# Reading a minibinder interface on V-type ATP synthase subunit D

A tryptophan stands out in this site on subunit D of the V-type ATP synthase from Neptunomonas. Its broad ring projects from a helix, on a surface that combines leucines and valines with charged side chains. The binder is an 81-residue miniprotein with three helices. All structures and outcomes here come from computational prediction, and none has been measured.

Target sequence: MSRLSLNKSTLNREVGQLVVYQRVVPALDMKRKQLMAARSKARNALATVAQEQSVLEASVIKNFPALDQSTLALGEVVQITELVYGEDNIVGLVLPRLDKVVIEHVDMCRPATPIWSDLLIEVLEQSCRLWLDYQVLRERLQRLDAAVLKATQRLNLFEKVLIPRAQKNIRRIRIALADNERAAVVRAKIAKQKRRQFVSL

Starting binder: MLEIELGYMKAHGLLIAGLFLDRVYWRALELRVEDNPGDEELRRAAERARRRTERRERIARRNVREARREDRDDREARDRR

Here is the predicted structure of the unmutated complex.
């Protein structure tokens, strides 16, 4: 509505709207803060998983210095046999959760050096688990980032546009109604004075 | 909740263990190159390992994007019912 009617009905409507907007702001801000806390938690968890992966890589370099191209085939024996995703709900936002991961390996029929192969295979299984955790946390973080942005934009709409507009409209209407009342009093006085002059003459 | 299990499980499990090993092998070669700076064969082996690792990383990122897109499309189709 680009034109503002300067009457009492419109005043009541604008005041009612302002009350609603002002009540929504604290609720939306609380939701935004809860989403921000969840986002921070997801960021910290992601950083922890990334660090654990780096530590795992460093341990392989240290403990398996004879790693060669024939060892690379061990990456093909690690399999995910069960993978179950669930869902969390955080203030209406649905986030993926990793509920179950079972990682197993096919027995390599290489009896020459079974001990170091078993240790490396266990590391590979852990690497797959960490990678899956990372991917789920990335998805959680992406959804949380989007939700925080949306809540922030809505909060800005209320605080920077809707509330100031309603306040300005209320001031304009109140001034116009006050001016109309003063003008009516003045007109009534002038008419009374003119009637008196006419009658005395 | 289980709609992407089988394809996702096989593709990601096999790829990720291989990627981890490729990255570790490449980094171990880089350390050996630092200890043997005149060994051109070793430097070339490290460069080949680096390129293999980078290629596999690109494939892994592509597979994750495609799996996420497929999961989103399946949820949207189910929600329209």
């Amino acid at each position: 509505m680009s034109r503002l009617s300067l009457n009492k009905s419109t005043l009541n409507r604008e005041v009612g709207q302002l009350v609603v907007y002002q009540r929504v702001v604290p609720a939306l801000d609380m939701k935004r803060k809860q989403l921000m806390a969840a986002r921070s938690k997801a960021r910290n968890a992601l950083a922890t998983v990334a660090q654990e992966q780096s530590v795992l890589e460093a341990s392989v370099i240290k403990n398996f210095p004879a790693l060669d191209q024939s060892t690379l085939a061990l990456g093909e024996v690690v399999q995910i046999t069960e993978l179950v995703y669930g869902e969390d709900n955080i203030v209406g936002l649905v986030l993926p959760r990793l509920d179950k991961v079972v990682i197993e390996h096919v027995d390599m029929c290489r009896p020459a050096t079974p001990i170091w192969s078993d240790l490396l295979i266990e590391v590979l299984e852990q690497s797959c688990r960490l990678w899956l955790d990372y991917q789920v946390l990335r998805e959680r973080l992406q959804r949380l980032d989007a939700a925080v942005l949306k809540a922030t934009q809505r909060l800005n709409l209320f605080e920077k546009v809707l509330i100031p507009r309603a306040q300005k409209n209320i001031r304009r209407i109140r001034i116009a109604l006050a001016d109309n009342e003063r003008a009516a009093v003045v007109r009534a006085k002038i008419a009374k004075q003119k009637r008196r002059q006419f009658v005395s003459l | 909740m289980l709609e992407i299990e089988l394809g996702y499980m096989k593709a990601h499990g096999l790829l990720i263990a291989g990627l981890f090993l490729d990255r570790v092998y490449w980094r171990a070669l880089e350390l050996r190159v630092e200890d043997n700076p005149g060994d051109e064969e070793l430097r070339r082996a490290a460069e080949r390992a680096r390129r293999r690792t980078e290629r596999r990383e690109r494939i892994a990122r592509r597979n994750v994007r495609e799996a996420r897109r497929e999961d989103r499309d399946d949820r949207e189709a189910r929600d329209r019912r």

Each variant is made from, and compared with, the template: the best design so far.

## Helix 2 and the flanking helix 3

The variant with F20L in binder helix 2 and V64N in helix 3 ranks lower. In the template, binder Phe20 nestles among target Leu56, Glu57, Val60, Val123, Leu124 and Ser127, while binder Val64 meets target Trp131. The variant cannot be placed reliably, so lost packing is only an inference, and either substitution could be responsible.

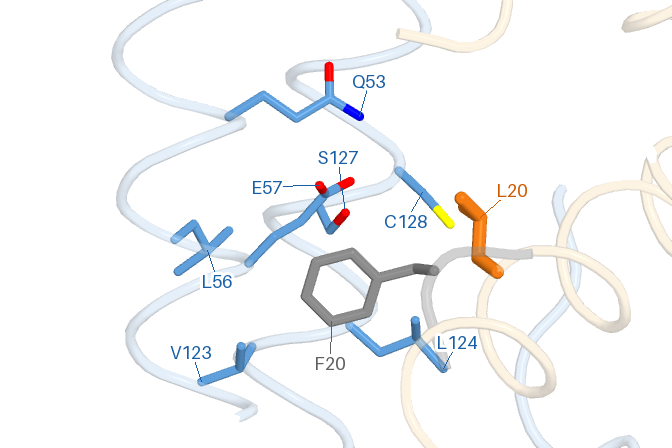
F20L near target Leu56, Val123 and Leu124, with the old side chain gray, the new one orange and target residues blue. The close-ups each come from a single predicted structure, whose polar contacts are dashed; the text follows the consensus of the predictions, so the two can differ.

R75Y, in helix 3, is predicted to be harmless. The arginine has no consistent partner, whereas the tyrosine reaches target Val94; elsewhere, binder Met9 leaves target Ile80. With no net gain, the template stays.

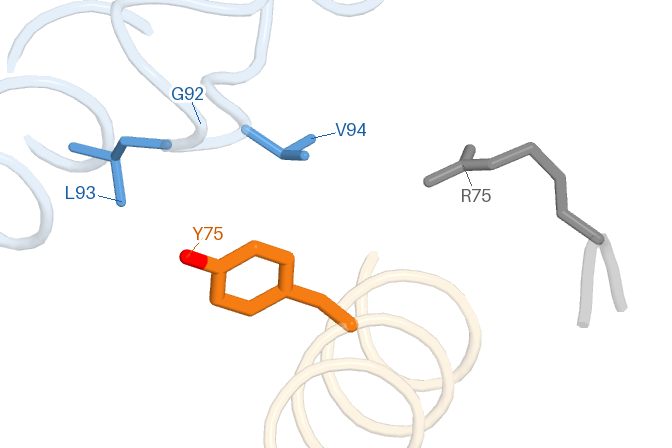
R75Y near target Leu93 and Val94, with the old binder laid onto the new pose.

The calculation disfavors L21F in helix 2. Binder Leu21 lies against target Leu72, Leu120 and Leu124. A rigid aromatic ring may fit these leucines poorly, although the variant's position is too uncertain to show this.

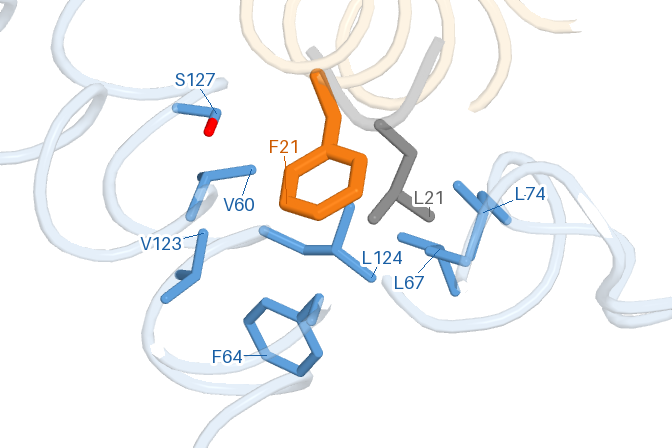
L21F with target Leu67, Leu74 and Leu124.

Pairing F20L with R75K ranks far lower, again without a dependable binding geometry. Binder Arg75 has no steady contact to lose, so suspicion falls on removing the Phe20 ring from its hydrophobic pocket. The contacts do not explain why this pair fares worse than the earlier F20L pair.

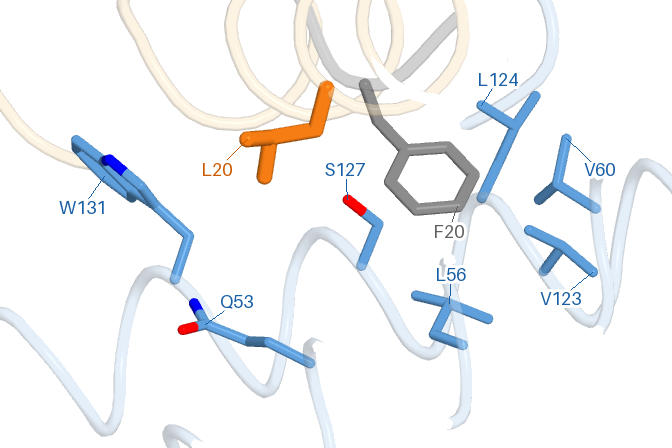
F20L with target Leu56, Val60 and Val123.

## The loop leading into helix 2

With L15N in the loop and I16P at the start of helix 2, the modelled interface improves greatly. Binder Asn15 hydrogen-bonds to target Glu76, where leucine had no regular partner. Binder Pro16 keeps the isoleucine's contact with target Trp131 and exchanges Cys128 for Ile80. The binder also shifts, bringing its Leu2 against target Tyr85 and Gln135. Proline often suits a helix's first turn and may steady this junction, but the two effects cannot be separated. Both substitutions enter the template.

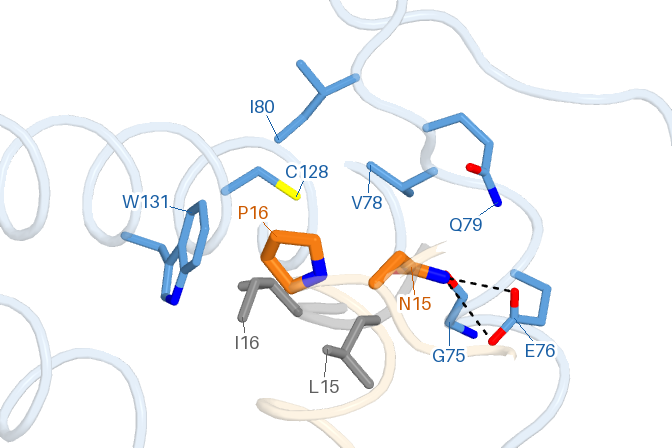
L15N and I16P with target Glu76, Ile80 and Trp131.

## Helix 3 and the charged patch

R68Y is predicted to be harmful. Binder Arg68 forms a salt bridge with target Glu139, despite lying near the positive Arg138. Tyrosine instead rests on target Tyr85, Pro96 and Arg143, and the binder moves, losing the backbone hydrogen bond from its Leu2 to target Tyr85. The new packing apparently fails to repay the rearrangement.

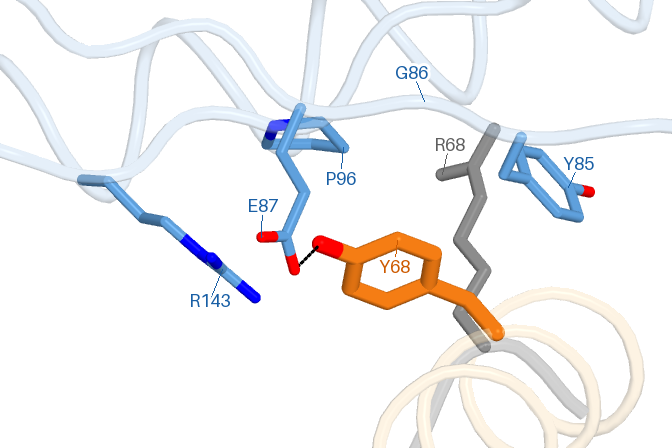
R68Y near target Tyr85, Pro96 and Arg143, with the old binder laid onto the new pose.

R61E, on the same helix, is favored by the calculation. Binder Arg61 has no stable contact, while glutamate forms a salt bridge with target Arg138. Because this substitution stands alone, charge complementarity is a reasonable explanation. Glu61 is carried forward.

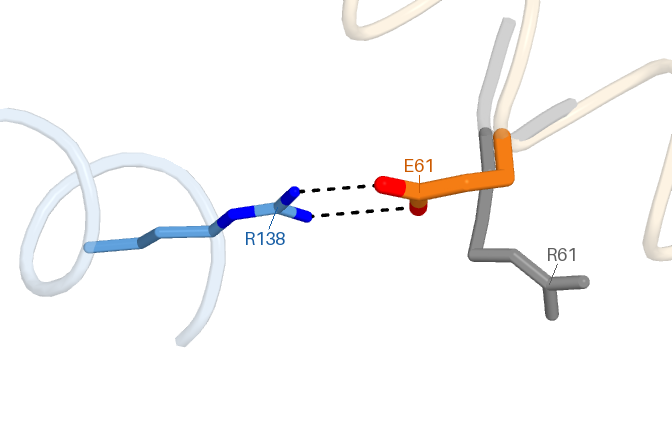
R61E with target Arg138.

## Side chains along helices 1 and 2

The modelled interface deteriorates sharply with L21R and R32E, both in helix 2. In this template, binder Leu21 contacts target Leu67, Leu72, Leu74, Leu120 and Leu124. Arginine retains packing only on Leu74 and hydrogen-bonds to the target backbone at Asp68 and Leu72. Binder position 32 has no steady partner in either form, so the likelier cost is abandoning the leucine cluster.

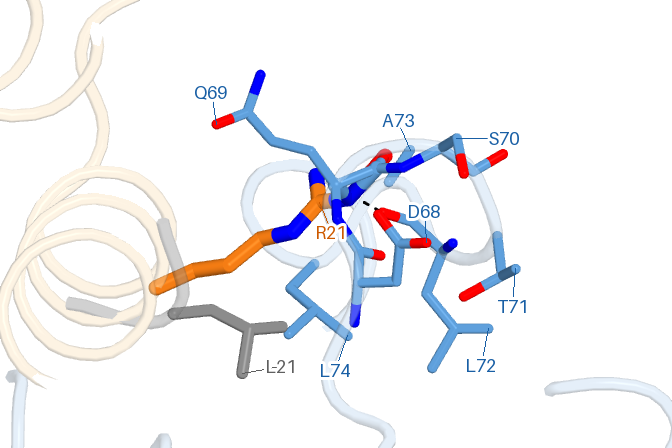
L21R with target Asp68, Leu72 and Leu74.

Combining L2I in helix 1 with R68Y ranks lower. Binder Leu2 fits against target Leu83, Tyr85, Leu98, Leu132, Gln135 and Val136, but isoleucine holds none of these in the shifted complex. Binder Tyr68 again gives up the salt bridge to target Glu139 and turns to Tyr85 and Pro96. Since R68Y is disfavored alone, the share due to L2I is unknown.

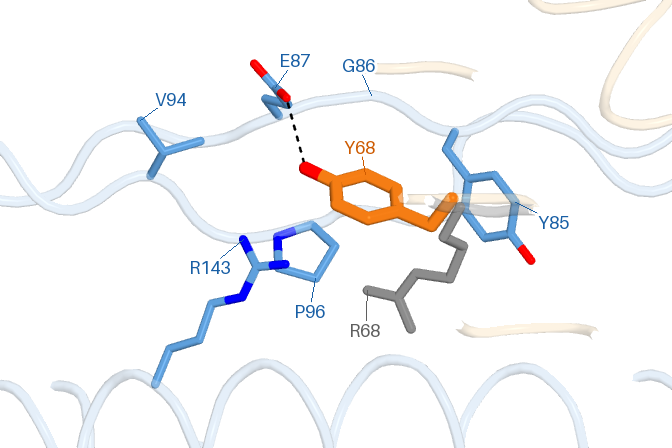
R68Y near target Tyr85, Glu87 and Pro96, with the old binder laid onto the new pose.

Together, A17L and G18T in helix 2 are predicted to be severely damaging. Binder Ala17 touches target Gly75 and Val78, and leucine adds Leu124 and Cys128. Binder Thr18 presses on target Gly75, which the glycine only grazes. Meanwhile, binder Leu6 loses target Leu83, and binder Pro16 loses target Ile80. Added bulk may disturb how the helix seats, but neither substitution is isolated.

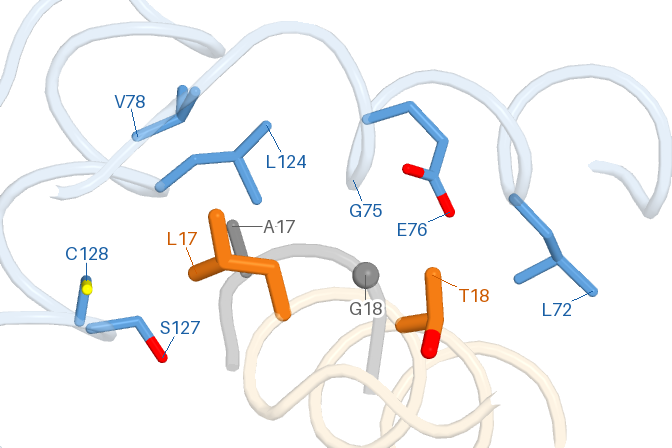
A17L and G18T with target Gly75, Val78 and Leu124.

E5L in helix 1, with N15S in the loop, is predicted to be advantageous. Binder Glu5 only brushes target Trp131 and Gln135, whereas leucine packs against both. Binder Ser15 preserves the hydrogen bond that asparagine now makes to the backbone of target Gly75. A nonpolar neighbor for the tryptophan plausibly helps, though serine may contribute too. Both join the template.

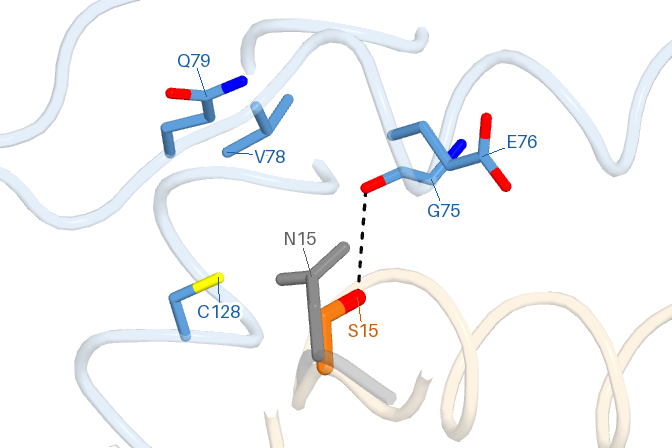
N15S with target Gly75, Glu76 and Val78.

L6M in helix 1 and V24S in helix 2 leave the ranking essentially unchanged. Methionine loosens the hold of binder position 6 on target Ile80 and Leu83. Serine keeps the valine's contact with target Val60 but loses Glu57. New contacts from binder Leu21 and Tyr25 to target Leu67 may compensate, and the template stays.

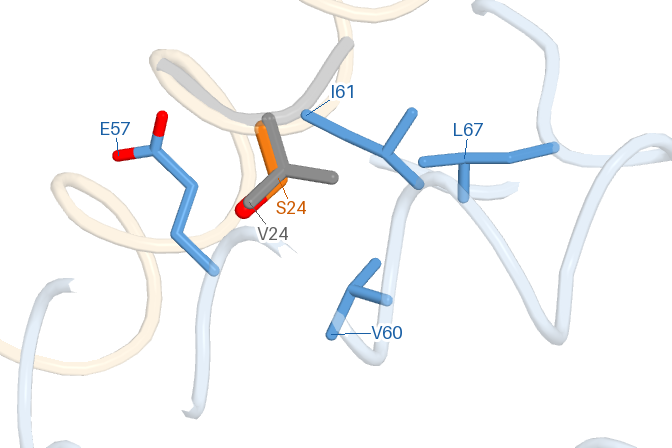
V24S with target Glu57 and Val60.

L14F in the loop and E66R in helix 3 are predicted to be tolerated. Phenylalanine reaches target Trp131, where leucine had no lasting contact, and binder position 66 remains unengaged. Binder Leu2 and Leu5 each lose some packing, perhaps offsetting the gain. Neither substitution is kept.

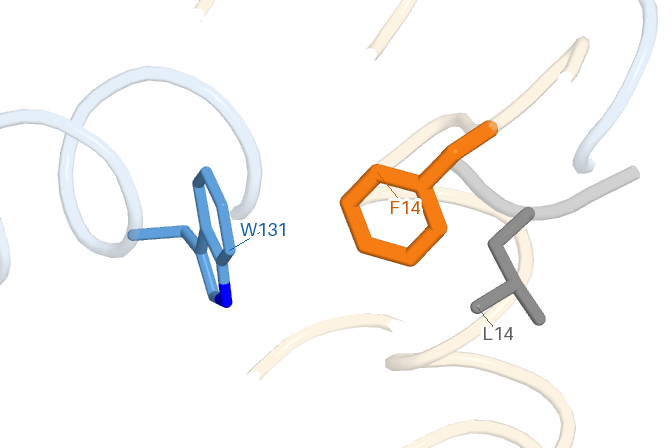
L14F with target Trp131.

The helix 2 pair R23H and A28I ranks level with the template. Histidine lies against target Glu57, as arginine does. Isoleucine contacts target Ile61 and Leu67, where alanine scarcely reaches Ile61. This extra packing at the edge brings no net predicted benefit, and the pair is not adopted.

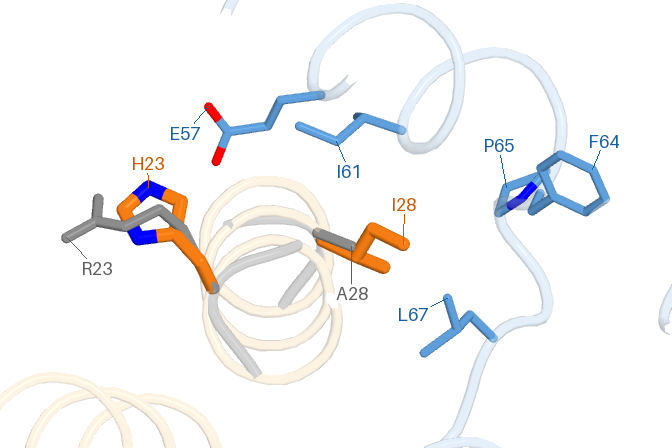
R23H and A28I with target Glu57, Ile61 and Leu67.

## The charged patch and the hydrophobic center

A28M with R68N is also predicted to be harmless. Binder Met28 extends to target Ile61, Pro65 and Leu67. Binder Asn68 replaces the salt bridge to target Glu139 with a hydrogen bond and gives up contacts with Arg138 and Gln142. Either a smaller polar residue suffices here or the methionine masks a loss. The template is unchanged.

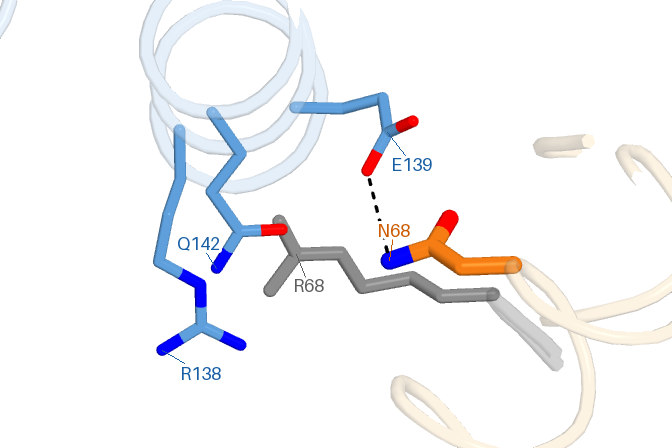
R68N with target Arg138, Glu139 and Gln142.

The calculation strongly disfavors F20Y with L21G. Binder Tyr20 retains much of the phenylalanine's packing and hydrogen-bonds to the backbone of target Leu56. Binder Gly21 loses target Leu72 and Leu124 and hardly reaches Leu74. Emptying the leucine cluster is a likely cost, and glycine also tends to destabilize helices, but the added hydroxyl may share the blame.

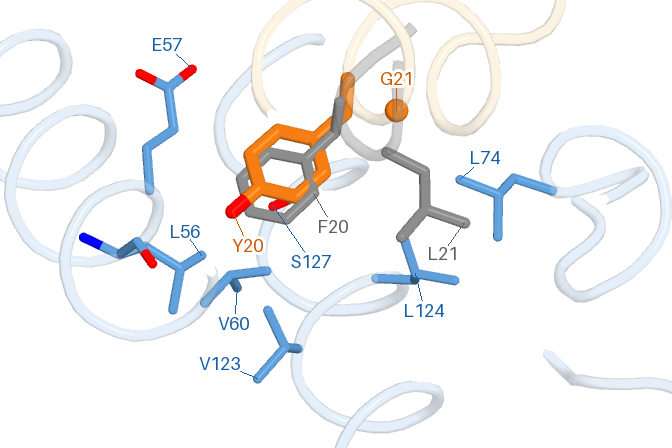
F20Y and L21G with target Leu56, Leu74 and Leu124.

With E61F and R75S in helix 3, the modelled interface deteriorates. Binder Phe61 meets target Trp131 and Tyr134 but cannot form the glutamate's salt bridge to Arg138. Serine loses the packing that binder Arg75 now makes on target Arg143, and binder Asp71 loses its salt bridge to that same arginine. Aromatic contact seems a poor replacement for these charge pairs.

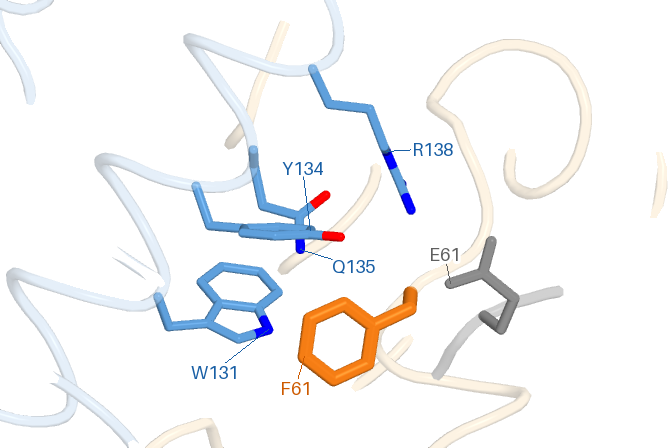
E61F with target Trp131, Tyr134 and Arg138.

A17F, in helix 2, is predicted to be tolerated. The ring keeps alanine's contacts with target Gly75, Val78 and Leu124 and adds Gln79, Ile80, Ile103 and Cys128, while binder Pro16 loses target Ile80. Size at position 17 is therefore unlikely by itself to explain the result for A17L with G18T. The larger residue offers no gain, so alanine stays.

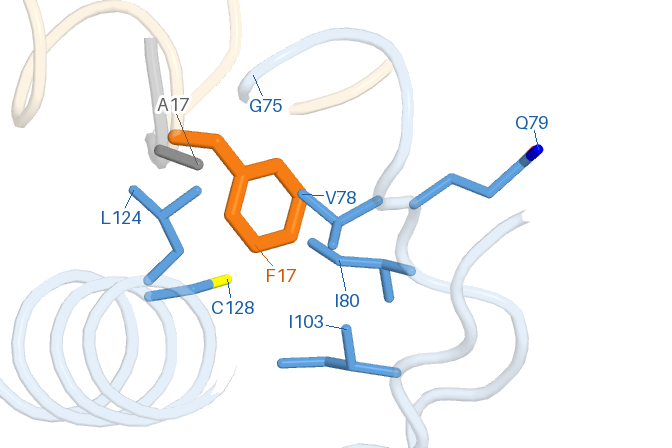
A17F with target Val78, Ile80, Ile103 and Cys128.

## What the target wants from a binder

The best design overall is the template formed by E5L and N15S. Relative to the start, it carries E5L, L15S, I16P and R61E and ranks far higher, with a confidently predicted interface.

Final binder: MLEILLGYMKAHGLSPAGLFLDRVYWRALELRVEDNPGDEELRRAAERARRRTERRERIAERNVREARREDRDDREARDRR

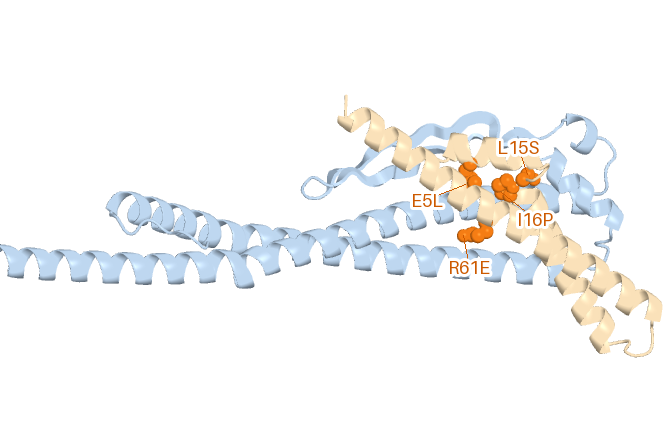
The final complex, with the target pale blue, the binder pale orange and side chains that differ from the start as orange spheres.

The predictions favor a hydrophobic center on binder helix 2: phenylalanine at position 20 between target Leu56, Val60 and Leu124, and leucine at 21 in the adjacent leucine cluster. Around target Trp131, they favor nonpolar binder residues, here Leu5, Met9 and Pro16, with binder Leu2 and Leu6 extending the packing to target Leu83. A small polar residue at binder position 15 can hydrogen-bond to the backbone of target Gly75. The support for positions 5, 15 and 16 comes from paired substitutions.

On helix 3, the calculation prefers complementary charge, most clearly glutamate at 61 opposite target Arg138. Binder Arg68 pairs with target Glu139, although asparagine may serve, and binder Asp71 pairs with target Arg143.

The predictions argue against phenylalanine at binder position 21 and tyrosine at 68. With less certainty, because each comes with another substitution, they also argue against leucine at 20, arginine or glycine at 21, threonine at 18 and phenylalanine at 61. Added packing at positions 14, 17 and 28 brings no predicted advantage in these variants, so a new contact should always be weighed against what is lost elsewhere.